# Shaping an antibody Fv against a bacterial DUF4258 protein

The starting design is an antibody Fv that sits across several strands and a short loop of its target, a bacterial DUF4258 domain-containing protein. Every structure and binding effect here is a computed, presumably reasonable guess, and none is measured.

Target: MNRLNRNEAMKLVQRCLKEGQVSFSSHALEELDADDMTTQDAINVLRGGRIETEAEWERGSWRYRVSTPRYVVVVAFRPELNLVVVTAWRK

Starting design: VH: QVQLVQSGAEVKKPGASVKVSCKAFGYTFTDHLYHWVRQAPGQGLEWVGWIDSAEGNTRYAQKFQGRVTMTRDTSISTAYMELSRLRSDDTAVYYCARFLGDFDEGDKDYWGQGTMVTVSS VL: DIQMTQSPSSVSASVGDRVTIACQASQSIKNYLNWYQQRPGKAPQLLIYKASTLQSGVPSRFSGSGSGTDFTLTINSLQPEDFATYYCQQDRSEYVTFGGGTKLEIK

Here is the predicted structure of the unmutated complex.
Amino acid sequence: MNRLNRNEAMKLVQRCLKEGQVSFSSHALEELDADDMTTQDAINVLRGGRIETEAEWERGSWRYRVSTPRYVVVVAFRPELNLVVVTAWRK
Amino acid sequence: QVQLVQSGAEVKKPGASVKVSCKAFGYTFTDHLYHWVRQAPGQGLEWVGWIDSAEGNTRYAQKFQGRVTMTRDTSISTAYMELSRLRSDDTAVYYCARFLGDFDEGDKDYWGQGTMVTVSS
Amino acid sequence: DIQMTQSPSSVSASVGDRVTIACQASQSIKNYLNWYQQRPGKAPQLLIYKASTLQSGVPSRFSGSGSGTDFTLTINSLQPEDFATYYCQQDRSEYVTFGGGTKLEIK
């Protein structure tokens, strides 16, 4: 996947929520448990949060931070409108 | 079973080009980056670049910019690396590899068997 | 480019010894540092990823530590099969780089 700017990435997040899929890595699920977050909390962050930082390349993909005042959710995009939550935490 | 199988050894003269293939078995080819790593005899590992099998975009180490081209054919699950204007110090084993990513639960990295490319007059 | 400096370039040790291998990055790579083992005539095999996480099937005598720029691979109680060459590798950047390698030889 090519790097997206913040606006392009946020649009793609919304498109994946509406027309595609959201999945969670094992690591993301462990991080959610550790911080008393549910997968619904993460989805709510994706729906209502903002991308305020530039994309970072990590372990073979571009990563995007979607944040609200309480949470950060880090995502990567795979083909076919597949959004993967890579990690998440409470601020 | 996941496996990467490379084309056979090549002997080339200086100034020629070589194209090495890497065929993937046992998984979805388009979900991964394919890396190329070379190793000259008695030397360390040297990263050449990667290709995104889905989109076909690439990244090359600076040393190889202008001499390397990576392509793929998704219909036969095969990645290619072509190195042009060969010189004797391009003599090496060339590996293709799929590195472990954070999305690959319980998976591992996979390396082809290597392709020896010998450049001599 | 992120340069990876690995030391020592070779080490001679005996079965049962403890060996440490160092790897330094030219800039912070967080914990995106991997360790590979390569036996003669074979492709490299992943030992450790994310600085300290052992790959499945890797013996517990291997351990990794560090973050930022300085990383260490430790092998406790060397076994005959551990005599190989070891490489660090960063995947923090779109441009992957390997350390120069450390050849571990039997004394």

Binder residues carry H: for the heavy chain or L: for the light, and unprefixed residues are the target's. Numbering is sequential along each chain.

The target stretch from Glu56 to Gly60 lies between the two chains. Trp57 rests against H:Leu33, H:Trp50 and L:Glu94, while Arg59 pairs with H:Asp102 and L:Asp91. CDR-H3 places H:Phe103 on the strands around Ala76 and Val84, and CDR-H2 holds the target's N-terminus.

## Around Trp57 and Glu58

The first variant combines H:L33S and L:K30Y. The leucine packs against Trp57 and Gly60, and the lysine forms salt bridges with Glu56 and Glu58. The predicted effect on binding is strongly unfavorable. No reliable pose emerges, so the new contacts are unknown. Losing both hydrophobic cover and charge pairing is a plausible cause, though the two cannot be separated.

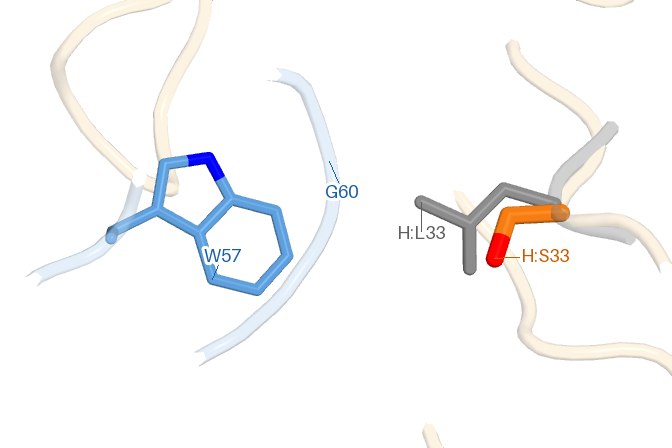
H:L33S beside Trp57 and Gly60, with the old side chain gray, the new one orange and target residues blue. The close-ups each come from a single predicted structure, whose polar contacts are dashed; only those that persist from model to model count as bonds in the text.

Next come H:D102N and L:S93H. The aspartate pairs with Arg59 and Arg63, and the serine's backbone hydrogen-bonds to Trp57. Together, the mutations weaken predicted affinity. The placement is again uncertain. Removing a negative charge between two arginines may hurt, but so may the bulkier histidine.

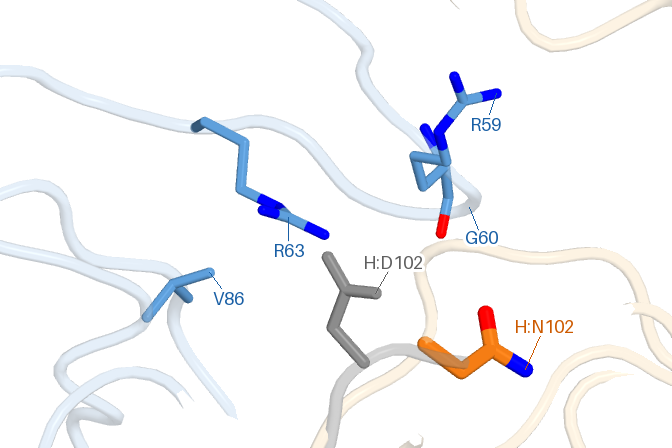
H:D102N with Arg59, Gly60, Arg63 and Val86.

Another variant pairs L:Y32K with L:E94Q. The tyrosine hydrogen-bonds to Glu58 and lies against it and Arg59, while the glutamate touches Trp57 and Trp62. Under these mutations, modelled binding is far worse, so the starting design remains the running best. Without a trustworthy pose, the lost aromatic surface is only one candidate explanation.

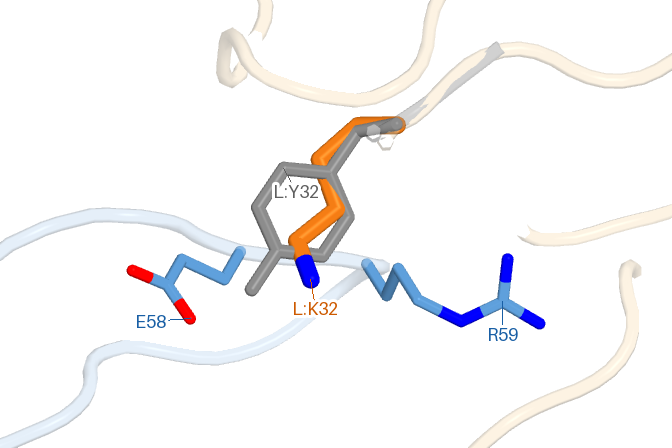
L:Y32K, laid onto the earlier design's pose, with Glu58 and Arg59.

## Beside Arg59

H:G101Q adds a side chain where glycine only grazes Arg59. Put simply, the binder is expected to stick about as before. Glutamine merely brushes Arg59 and Gly60, apparently adding little, and is not kept.

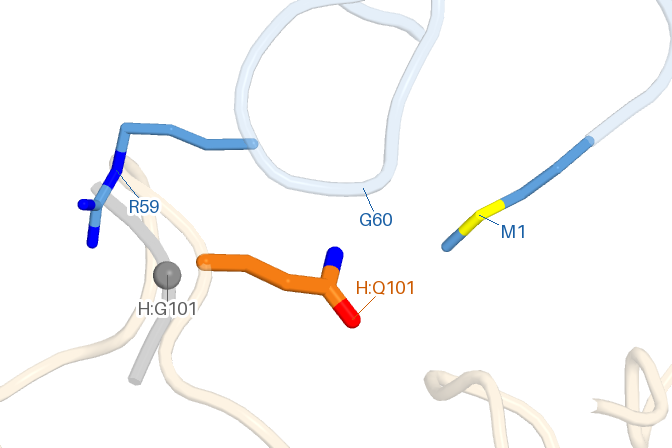
H:G101Q with Met1, Arg59 and Gly60.

L:K50D reverses the charge of a lysine lying against the likewise positive Arg59. This variant's predicted grip is about as tight as before, and the lysine stays. Aspartate does form a salt bridge with Arg59, but L:Asp91 loses its backbone hydrogen bond to that residue, so gain and loss may cancel.

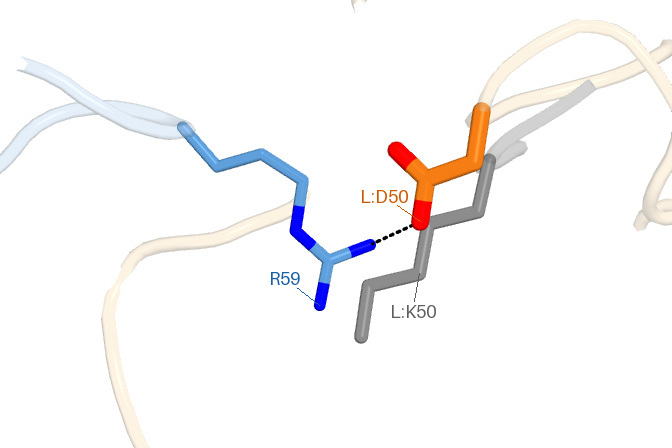
L:K50D beside Arg59.

## CDR-H3 and the target's strands

H:F103L replaces a ring that contacts Ser61, Ala76, Arg78, Val84 and Val86. Built from the starting design, this variant is predicted to be the stronger binder and becomes the running best. Leucine keeps Ala76, Arg78 and Val84 and adds a hydrogen bond from its backbone to Arg78, while H:Glu105 gains contact with Ser25. A smaller hydrophobe probably lets the loop settle more comfortably.

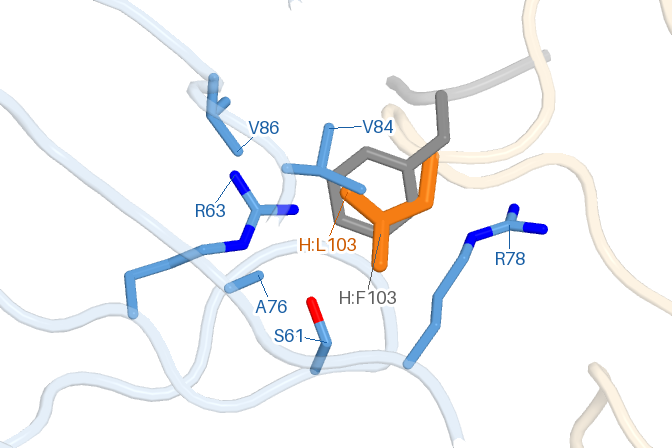
H:F103L among Ser61, Arg63, Ala76, Arg78, Val84 and Val86.

H:G101Q is now tried with H:Leu103 in place, where the glycine still only skims Arg59. Its computed effect on binding is unfavorable. Glutamine leans on Gly60, but H:Asp104 loses a salt bridge to Arg78 and H:Glu105 loses contacts with Ser25 and Ser26. The local gain seems to disturb the rest of the loop.

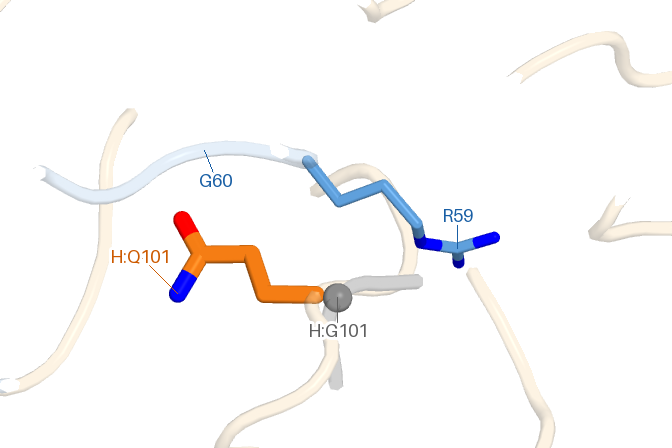
H:G101Q with Arg59 and Gly60.

H:D102Q swaps the aspartate bridging Arg59 and Arg63 for a longer, neutral side chain. This weakens predicted affinity. Glutamine touches Gly60 and bonds to Arg63 through its backbone, but the salt bridges are gone, as are CDR-H2's hydrogen bonds to Asn2. New contacts from H:Leu100 and L:Lys50 apparently cannot compensate, suggesting that the charge is useful in this arrangement.

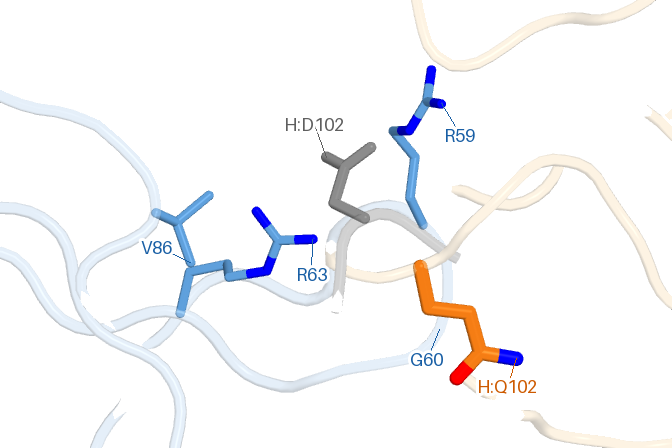
H:D102Q with Arg59, Gly60, Arg63 and Val86.

## From Arg78 across to Trp57

H:D31Y changes a CDR-H1 aspartate that scarcely reaches Arg78 and Pro79. Under this mutation, predicted binding is better, and it joins H:F103L in the running best. Tyrosine packs against both residues, probably because a broad ring suits proline and the long arginine side chain. Elsewhere, packing against Asn2 and Arg63 increases, while H:Glu105 gives up contacts with Ser25 and Ser26.

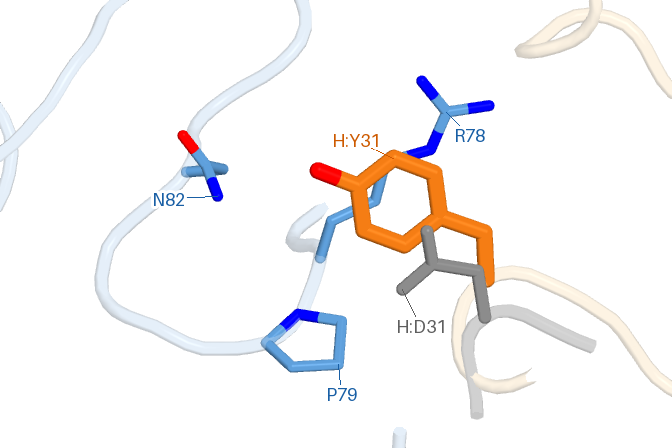
H:D31Y with Arg78, Pro79 and Asn82.

H:G101Y comes with L:R92S. The glycine has only marginal contact with Arg59, and the arginine hydrogen-bonds to the backbone of Trp57. Put simply, the pair is expected to make the binder stick less tightly. Neither new side chain engages much, and H:Leu103 loses its Ala76 contact and its hydrogen bond to Arg78. A displaced CDR-H3, the missing light-chain bond or both could be responsible.

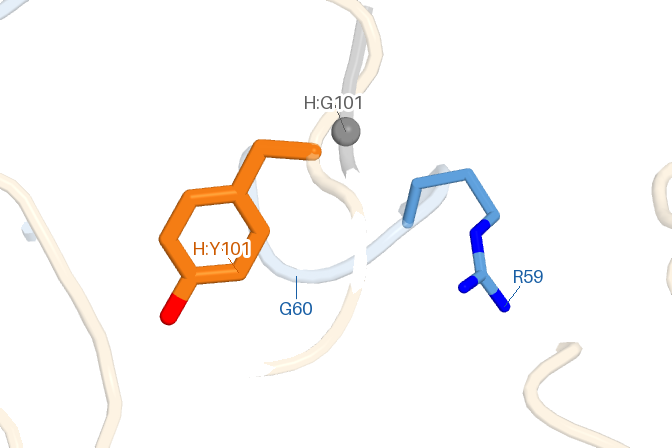
H:G101Y beside Arg59 and Gly60.

H:L103F restores the original ring where leucine now touches Ser61, Ala76, Arg78 and Val84. The modelled grip is looser than before. Phenylalanine reaches the same residues but lacks the backbone hydrogen bond to Arg78, which supports the idea that leucine allows a better backbone position.

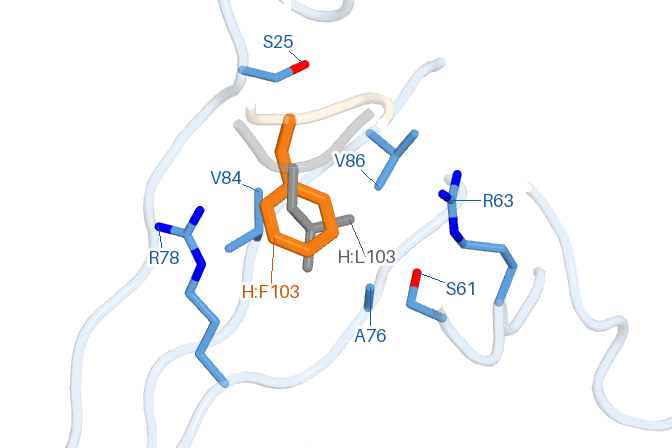
H:L103F with target residues including Ser61, Ala76, Arg78 and Val84.

H:L103G removes that same leucine side chain from the Ala76 and Val84 patch altogether. Built from the running best, this variant is predicted to be by far the weaker binder. Glycine makes only glancing contact with Ser25 and Arg78, and H:Leu100 loses its backbone bond to Arg59. Lost hydrophobic packing and a floppier loop are the likely costs.

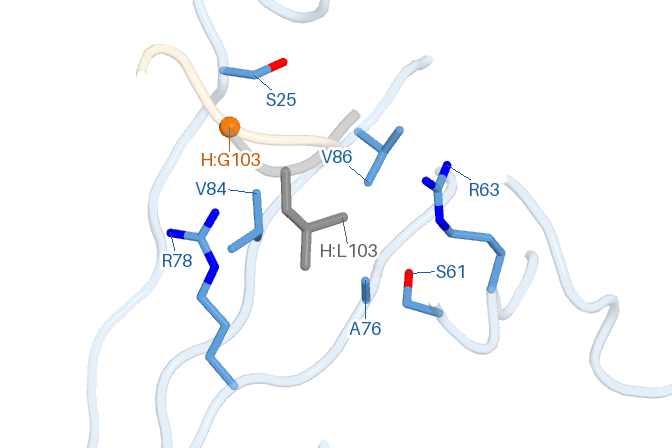
H:L103G with target residues including Ser25, Ala76, Arg78 and Val84.

H:H32Y is combined with H:G101Q. The histidine has no consistent target contact, and the glycine just brushes Arg59. The predicted effect is favorable, and both mutations are carried forward. Tyrosine only grazes Arg78, while glutamine hydrogen-bonds to Arg78 and, through its backbone, to Arg63. H:Leu103 gains Val86, and L:Asn34 bonds to Arg59 as H:Asp102 lets go of it.

Glutamine was neutral or harmful here earlier, so its value seems to depend on its surroundings. The CDR-H1 tyrosines may help orient it, but no variant isolates either new mutation in this background.

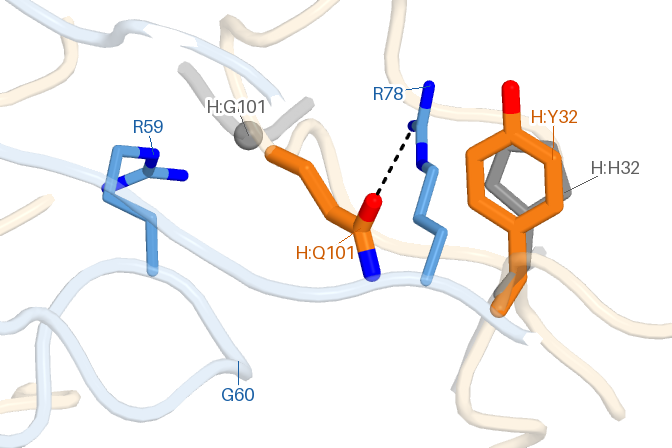
H:G101Q and H:H32Y with Arg59, Gly60 and Arg78.

## Arg59 between the chains

L:N34Y replaces the asparagine that now hydrogen-bonds to Arg59. It leaves predicted affinity about as is and is not adopted. Tyrosine packs against Arg59 and L:Tyr32 gains a bond to Glu56, but L:Asp91 loses its salt bridge and L:Lys50 sits close to Arg59's like charge. These changes plausibly balance.

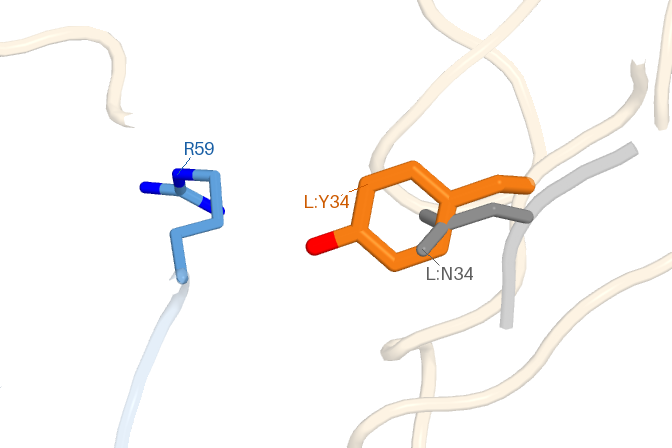
L:N34Y beside Arg59.

H:L100G removes a side chain that rests on Arg59, at a position whose backbone also bonds to that arginine. Under this mutation, computed binding is essentially unaffected, and the leucine stays. The backbone bond survives, and H:Asp102 and H:Asp107 gain salt bridges to Arg59. These may offset the lost packing at Arg59 and Val86 and the lost bond between H:Gln101 and Arg78.

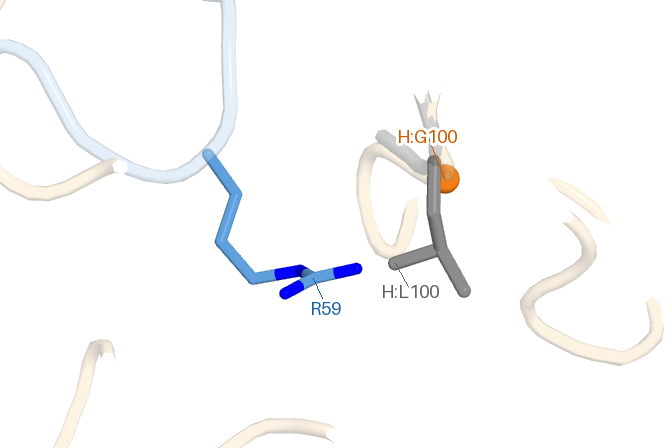
H:L100G beside Arg59.

## The whole interface

The best design overall carries H:D31Y, H:H32Y, H:G101Q and H:F103L, with an unchanged light chain. It is predicted to bind far better than the start, with a confidently modelled interface.

Final design: VH: QVQLVQSGAEVKKPGASVKVSCKAFGYTFTYYLYHWVRQAPGQGLEWVGWIDSAEGNTRYAQKFQGRVTMTRDTSISTAYMELSRLRSDDTAVYYCARFLQDLDEGDKDYWGQGTMVTVSS VL: DIQMTQSPSSVSASVGDRVTIACQASQSIKNYLNWYQQRPGKAPQLLIYKASTLQSGVPSRFSGSGSGTDFTLTINSLQPEDFATYYCQQDRSEYVTFGGGTKLEIK

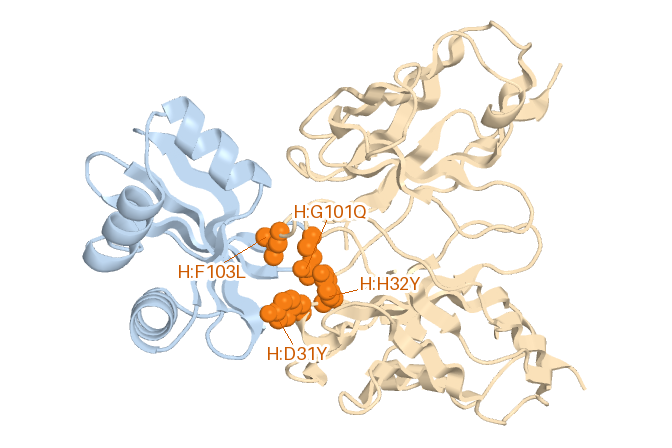
The final complex, with the target pale blue, the binder pale orange and side chains that differ from the start as orange spheres.

On the target's strands, the predictions favor a medium-sized hydrophobe at H:103, where leucine beats phenylalanine and far outdoes glycine. They also favor tyrosine at H:31, against Arg78 and Pro79. Glutamine at H:101 offers hydrogen bonds to Arg63 and Arg78, but it appears in an improved design only alongside tyrosines at H:31 and H:32.

Around Glu56 to Gly60, the favored designs keep hydrophobic H:Leu33, aromatic H:Trp50 and L:Tyr32, positive L:Lys30, and the CDR-L3 contacts with Trp57. The evidence here comes from paired mutations, and H:Trp50 is untested. Arg59 is held by acidic L:Asp91, polar L:Asn34 and the backbone at H:100, and attempts at L:50, L:34 and H:100 mostly trade one contact for another.

The predictions argue against emptying H:103 or stripping the packing and charge pairs around Trp57 and Glu58. They also disfavor neutralizing H:Asp102, at least while it bridges Arg59 and Arg63.